Side-chain swaps in a nanobody against 6-carboxy-5,6,7,8-tetrahydropterin synthase

The target is 6-carboxy-5,6,7,8-tetrahydropterin synthase from Cellvibrionales.

Target sequence: MHTVELYKEFRFDAAHFLPHAPDGHPNKRMHGHSFRVSVFMRGAPNAETGLLQDLQEVNEAIAKVHDLLDHNTLNEIAGLEVPTLENLSIFIFNALADALPTLYKVGVHRDSLHEGCEYVGRAA

Starting nanobody, numbered sequentially along the chain: QVQLVESGGGLVRTGGSLRLSCAASGSRLNLAITKWYRQAPGLQREWIATIFVNGIAMYASSVEGRFTGSRENEETVYLYLNNLEPEDTAVYYCEVWRFLKNERYWGQGTQVTVSS

Computed backbone of the complex, before any changes:
Amino acid sequence: MHTVELYKEFRFDAAHFLPHAPDGHPNKRMHGHSFRVSVFMRGAPNAETGLLQDLQEVNEAIAKVHDLLDHNTLNEIAGLEVPTLENLSIFIFNALADALPTLYKVGVHRDSLHEGCEYVGRAA
Amino acid sequence: QVQLVESGGGLVRTGGSLRLSCAASGSRLNLAITKWYRQAPGLQREWIATIFVNGIAMYASSVEGRFTGSRENEETVYLYLNNLEPEDTAVYYCEVWRFLKNERYWGQGTQVTVSS
Repeated sequence: MHTVELYKEFRFDAAHFLPHAPDGHPNKRMHGHSFRVSVFMRGAPNAETGLLQDLQEVNEAIAKVHDLLDHNTLNEIAGLEVPTLENLSIFIFNALADALPTLYKVGVHRDSLHEGCEYVGRAA
Repeated sequence: QVQLVESGGGLVRTGGSLRLSCAASGSRLNLAITKWYRQAPGLQREWIATIFVNGIAMYASSVEGRFTGSRENEETVYLYLNNLEPEDTAVYYCEVWRFLKNERYWGQGTQVTVSS
């Protein structure tokens, strides 16, 4: 038995603010970021096909999440009223989890700031 | 308190269409993630659709191209079932997930029966 981790990444640009930041804090003002999202599937490849998950199916699910998030104000999306990296990673995991049964982990990164969050949403 | 009612099920013949609705009071569905599941007798519950606030929807491969989800207003979501097949016979449930509160709500379900 072999266990593999298959991944795909996408990027989106969005505006947000953090409503609970202190008054005068830059994060309380509307501002924009470029985000890099990493999507990890984990498990054993199918013995007949050799595939853990069809990457075209992954691409199709990711495209829906990309369209939901990209060039939008995150605070206006149901579920992202408090759009921290932590909440984004959990939200994206849950947005994809039913369509991608092998989904294991989602990471959301702001590469220009050298920061990110990874959410492990299924047990290994 | 969120109170959910699914409706619109019934008996149709193969190739027919139905419109299911999920109606809520006490919660605005445009502020929540709405999911549809179905369960046939003796089988496990099957995810069929996820509907986001901006009209973006994801579908299980078994129903993609035949089923369409949409939001009507703050309290109502529809699922349009087209080109129905006997294998679509099941009780259909909506789930509302209020993400930041981590609260999930289900209705009682609505029966869809597809005859040949």

All structures and outcomes here are computed predictions of interface quality, and none has been checked by experiment.

The first trial applies F52E/F99I to the starting design, the initial reference, and the modelled interface deteriorates sharply. In the reference, F52 of CDR2 lies against the target's helical residues L68 and A95, while F99 of CDR3 covers the target's G79, N87, I90 and F91. The variant cannot be placed reliably on the target. A charge on a nonpolar patch and the loss of a broad ring are both plausible causes.

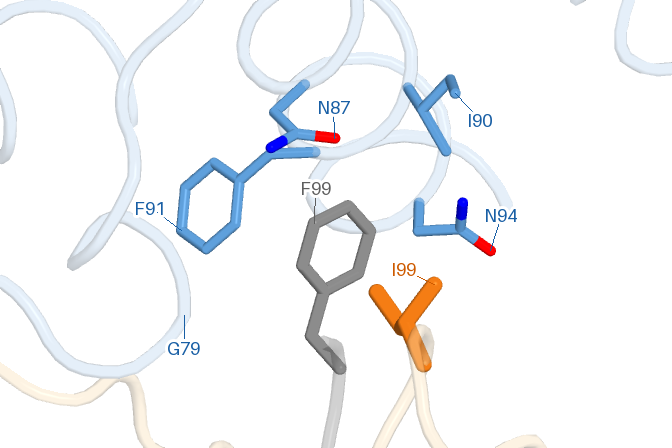
F99I, with the variant overlaid on the earlier pose near target G79, N87, I90, F91 and N94 (old side chain gray, new one orange, target residues blue). Dashes in these pictures mark polar contacts in a single prediction; only those that persist from model to model count as bonds in the text.

L31F/F52V is predicted to be neutral, and the reference stands. L31 of CDR1 only grazes the target's A78, G79 and E81, and phenylalanine finds no lasting partner. V52 keeps target A95 and exchanges L68 for F91, while the binder's V53 takes up L68. Position 52 evidently can do without a ring, perhaps because its neighbors compensate.

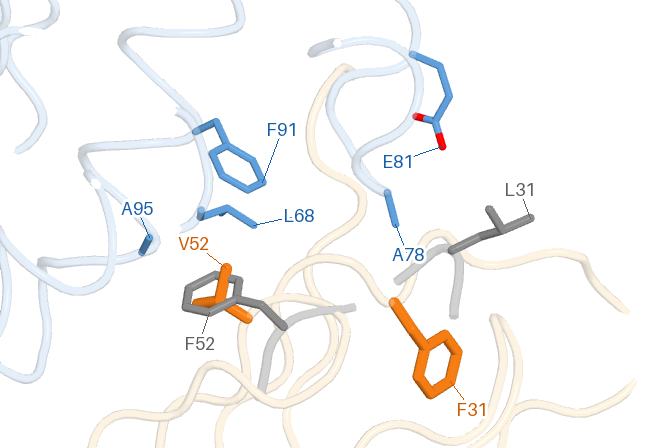
F52V and L31F with target L68, A78, E81, F91 and A95.

With L31K/F52K, predicted affinity falls steeply, and no dependable binding arrangement emerges. Position 31 has little contact to lose, whereas F52 rests on the target's L68 and A95. Both charges tried at 52 have now accompanied a collapse, suggesting that this surface needs a nonpolar partner, though neither was tested alone.

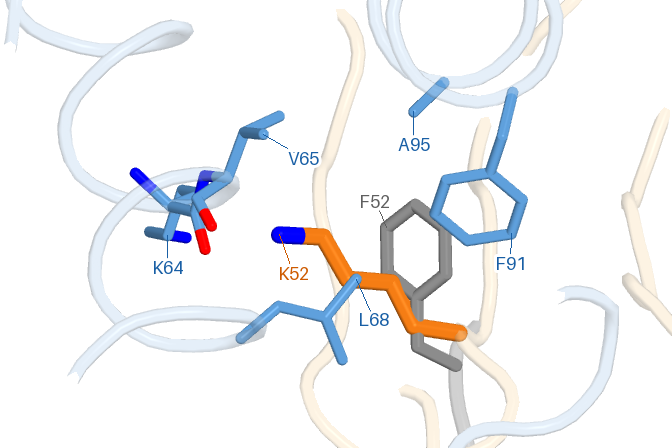
F52K, with the variant overlaid on the earlier pose beside target K64, V65, L68, F91 and A95.

F52W/I56V underperforms in silico. Both swaps lie in CDR2 and preserve their partners: tryptophan still meets target L68 and A95, and valine still meets target K64 and D67. The contacts leave the decline unexplained.

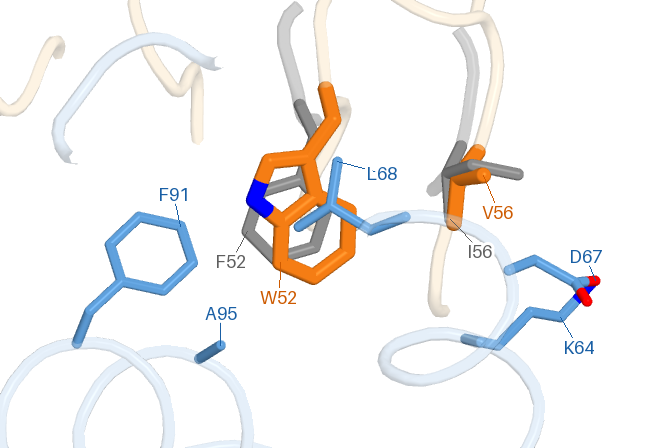
F52W and I56V with target K64, D67, L68, F91 and A95.

The modelled interface improves with L31K/V53P, which becomes the reference. K31 rests against the target's loop residue A78, which leucine only brushed. Position 53 in CDR2 shifts from that alanine to target L68, and the binder's K35 gains a hydrogen bond to the backbone of target N94. Proline may steady the loop while supplying a compact nonpolar surface. The success of a design containing K31 also points to F52K as the likelier culprit in the third trial.

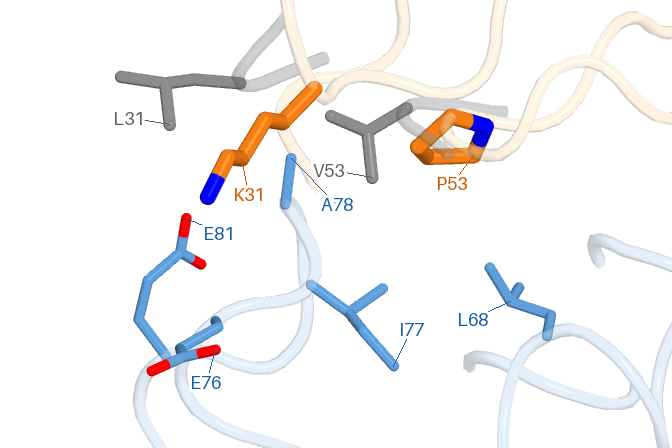
L31K and V53P with target L68, E76, I77, A78 and E81.

I56R/M58Y is predicted to be strongly deleterious. In the reference these CDR2 residues lie along a target helix, I56 against K64 and D67, and M58 against A61 and K64. The variant has no trustworthy pose. Arginine might be repelled by target K64, or a rigid tyrosine might not fit where flexible methionine does.

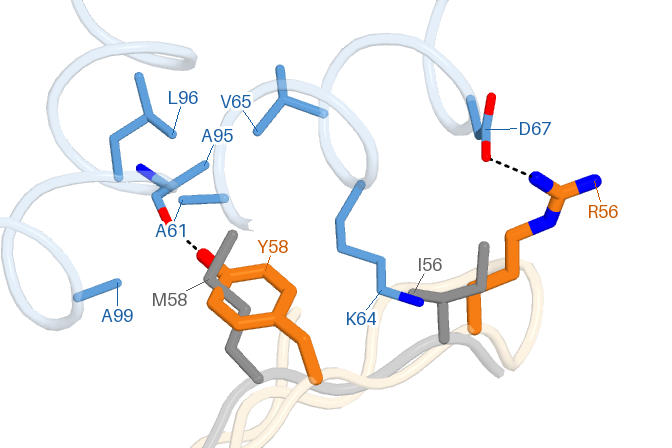
M58Y and I56R with target A61, K64, V65, D67, A95, L96 and A99.

Predicted affinity drops steeply with K31S/M58I, leaving the binder's placement uncertain. Serine shortens the side chain that touched target A78, and isoleucine puts a branch where methionine reached target A61 and K64. Both replacements of M58 have fared badly, hinting that its unbranched shape matters, although each came with another swap.

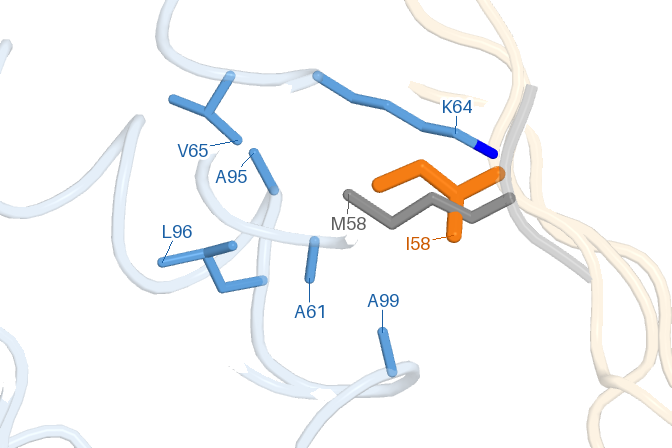
M58I with target A61, K64, V65, A95, L96 and A99.

In the next trial, K31N/N54D, the modelled interface deteriorates. N31 retains target A78, and D54 in CDR2 skims target D67 and L68 just as asparagine did. The binder even adds contacts, from M58 to target A99 and from L100 to target N87. The contacts offer no clear explanation, although both swaps make the binder more negative near an acidic part of the target.

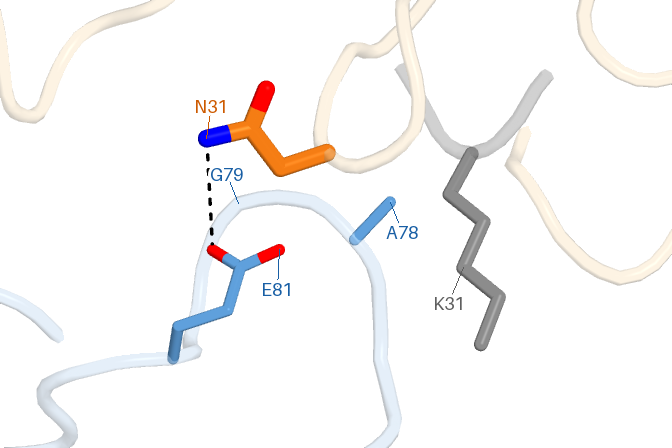
K31N with target A78, G79 and E81, the old binder overlaid on the new pose.

I33R/F52I underperforms by a wide margin in silico and yields no credible complex. In the reference, I33 of CDR1 touches target F91, and F52 spans target K64, L68 and A95. Since the similarly branched valine was tolerated at 52, suspicion falls more on arginine, which brings a long, charged side chain to an aromatic contact.

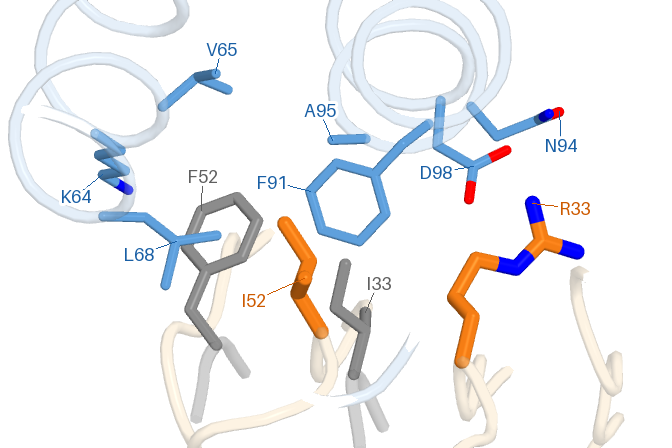
F52I and I33R with target K64, V65, L68, F91, N94, A95 and D98.

A32L/P53W is predicted to be deleterious. Position 32 in CDR1 stays at the fringe of target A78 despite its larger side chain. W53 reaches the target's loop residue I77 but gives up L68, and the binder's K35 loses its hydrogen bond to the backbone of target N94. The bulky ring may displace the binder from the seating it had with proline.

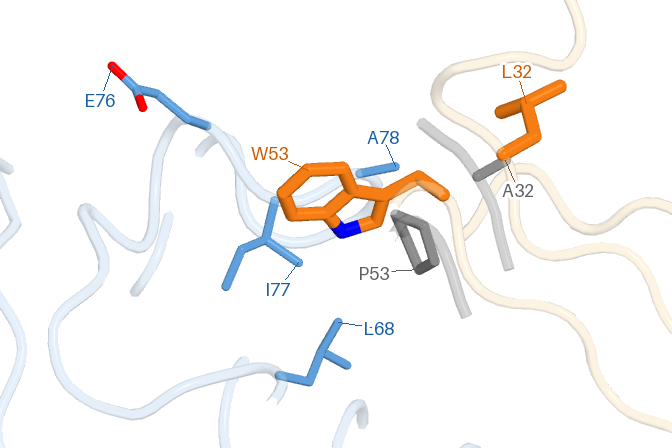
P53W and A32L with target L68, E76, I77 and A78.

Predicted affinity rises with N54D/I56T, and this design becomes the reference. The smaller, more polar T56 keeps target K64 and releases D67. D54 sits near target D67, a pairing of like charges that is unlikely to help in itself. The gain may come from resettling elsewhere: the binder's I33 adds target L68 and A95 and its M58 adds A99, while F52 leaves A95. N54D has now appeared in both a loss and a gain, so its own contribution is unresolved.

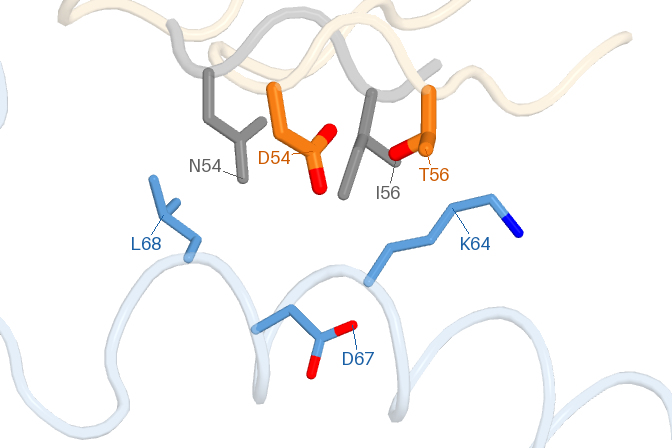
I56T and N54D with target K64, D67 and L68.

The modelled interface deteriorates markedly with P53M/F99I. Methionine extends beyond proline's partner, target L68, to I77, A78 and F91. I99 keeps target I90 and adds F91 but abandons G79 and N87, and the binder's I33 and F52 lose target L68 and V65, respectively. Wider contact at 53 does not rescue the design, possibly because isoleucine cannot bridge the target's loop and helix as F99 does.

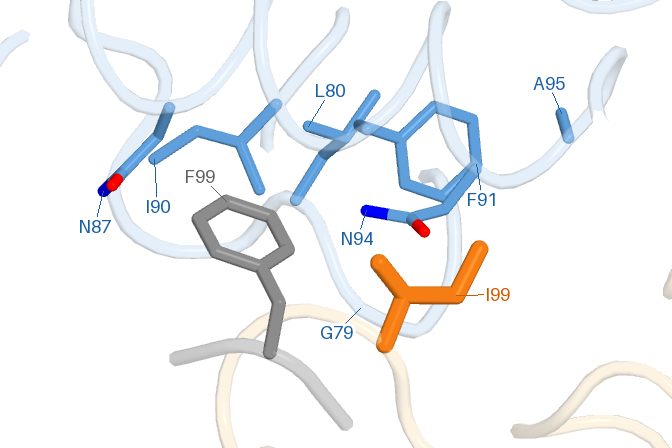
F99I with target G79, L80, N87, I90, F91, N94 and A95.

K31G/F99V is predicted to be highly deleterious, and the binder docks differently. The backbone hydrogen bond between K31 and target A78 disappears, with glycine making no persistent contact. V99 meets target F91 and A95 in place of G79, N87 and I90. A looser CDR1 and a smaller CDR3 anchor could each allow such a shift.

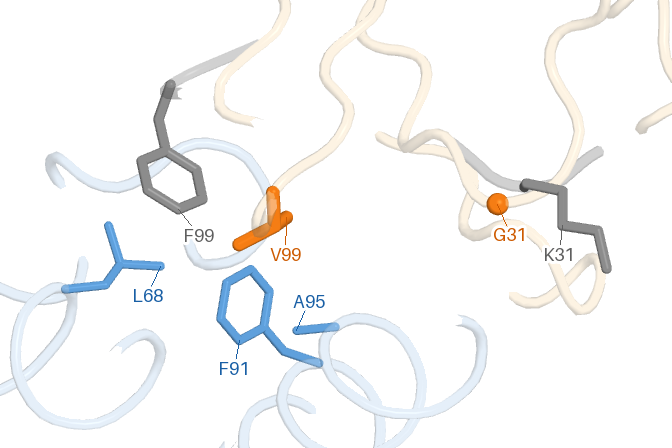
F99V and K31G with target L68, F91 and A95, the old binder overlaid on the new pose.

A57L/F99Y falls far short of the reference in silico, and its pose is unreliable. A57 in CDR2 only lightly touches target K64, so leucine may add bulk with nowhere to go. Tyrosine preserves the ring that meets target G79, N87 and I90, but adds a hydroxyl that may be hard to accommodate there. Either swap could be responsible.

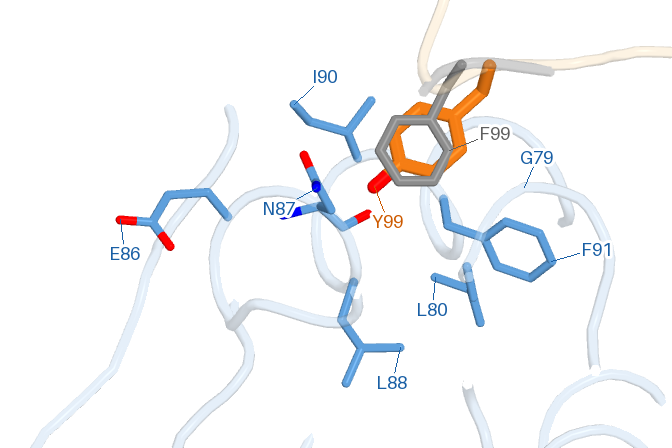
F99Y with target G79, L80, E86, N87, L88, I90 and F91.

With P53I/W97Q, predicted affinity falls. I53 keeps target L68 and adds I77. In CDR3, Q97 trades tryptophan's contact with target I90 for N94 and A95, and hydrogen-bonds to the backbone of F91 and A95. Meanwhile the binder's I33 loses target A95, its T56 loses K64, and its R98 loses a salt bridge to target E81. The new hydrogen bonds apparently do not repay these losses.

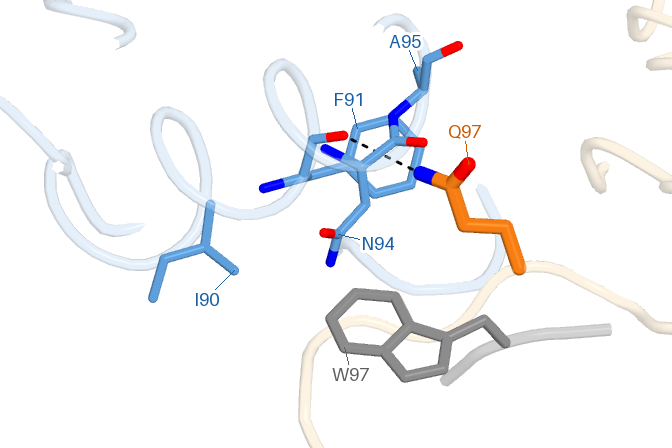
W97Q with target I90, F91, N94 and A95.

T50A/F99W also underperforms in silico. Position 50 in CDR2 makes no sustained target contact with either side chain. W99 retains target G79 and N87 but loses I90, and the binder's I33 and T56 lose target F91 and K64, respectively. The larger ring may fit less closely, though an indirect effect of T50A cannot be excluded.

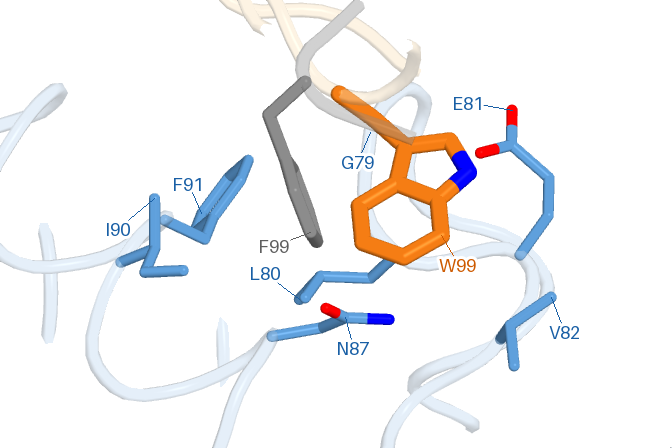
F99W with target G79, L80, E81, V82, N87, I90 and F91.

A32G/F52Y is predicted to be deleterious and changes the pose. Glycine loses alanine's slight touch on target A78. Whereas F52 lay against target K64 and V65, Y52 meets I90 and F91 and hydrogen-bonds to the backbone of G79, in the patch previously held by the binder's F99. The hydroxyl may favor this alternative arrangement, or glycine may loosen CDR1 enough to permit it.

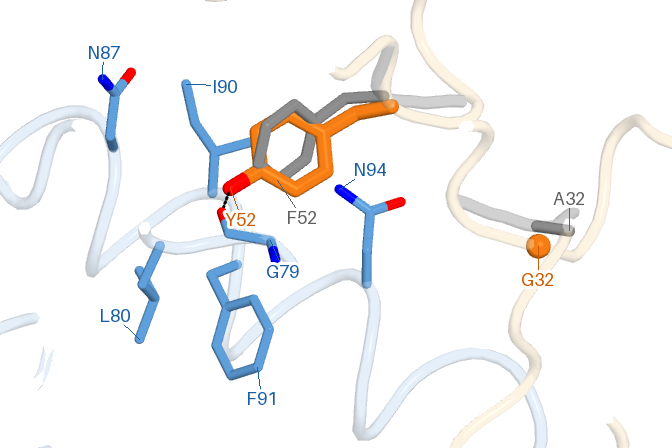
F52Y and A32G with target G79, L80, N87, I90, F91 and N94, the old binder overlaid on the new pose.

I33L/F52L outperforms the reference in silico and replaces it. Both positions lose partners: L33 keeps target A95 but not L68 or F91, and L52 keeps target K64 but not V65. The binder's P53, however, spreads onto target I77 and F91, its K35 lies closer against target D98, and its D54 no longer crowds target D67. The leucines may allow a better overall seating, enough to outweigh the loss of the K31 backbone bond to target A78 and the R98 salt bridge to target E81.

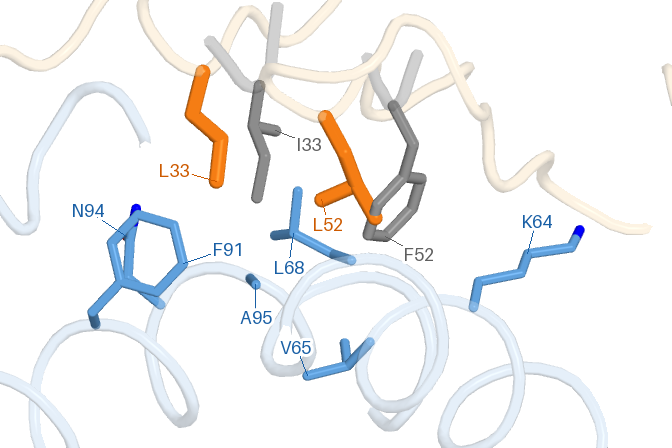
F52L and I33L with target K64, V65, L68, F91, N94 and A95.

This design, carrying L31K/I33L/F52L/V53P/N54D/I56T, is the best overall. Its interface is modelled with confidence, and its predicted binding far exceeds that of the starting nanobody.

Final sequence: QVQLVESGGGLVRTGGSLRLSCAASGSRLNKALTKWYRQAPGLQREWIATILPDGTAMYASSVEGRFTGSRENEETVYLYLNNLEPEDTAVYYCEVWRFLKNERYWGQGTQVTVSS

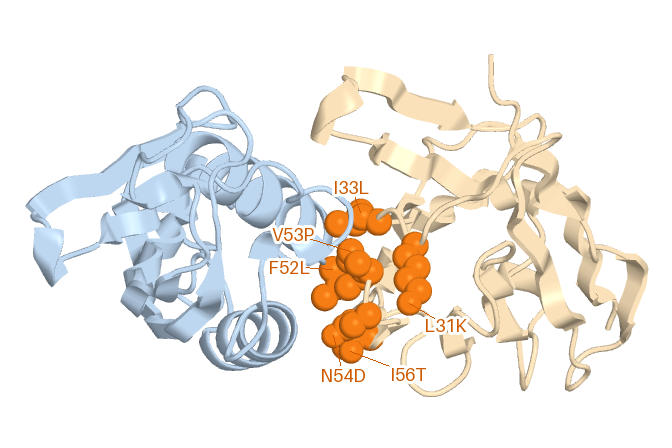
The final complex, with the target pale blue, the binder pale orange and side chains that differ from the start as orange spheres.

The predictions favor a binder that fits closely over the target's nonpolar helical surface and adjoining loop. In CDR3, they favor phenylalanine at 99 against target N87 and I90, flanked by W97 on target N94 and L100 on target E81 and V82. In CDR2, compact P53 covers target L68, I77, A78 and F91, while L52, T56, the A57 backbone and flexible M58 gather around target K64. Position 33 suits an aliphatic side chain facing target A95. The main polar anchor is target D98, which takes a salt bridge from the binder's K35 and a hydrogen bond from its framework Y37, with W47 alongside. K35 also hydrogen-bonds to target N94.

The predictions disfavor designs with a charge at binder position 33 or 52, tryptophan or tyrosine at 52, larger residues at 53, glycine at 31 or 32, or replacements of M58, W97 or F99. Because every swap came in a pair, these preferences are inferences about individual positions. Across the trials, added bulk or a new hydrogen bond is a poorer guide to predicted affinity than the fit of the interface as a whole.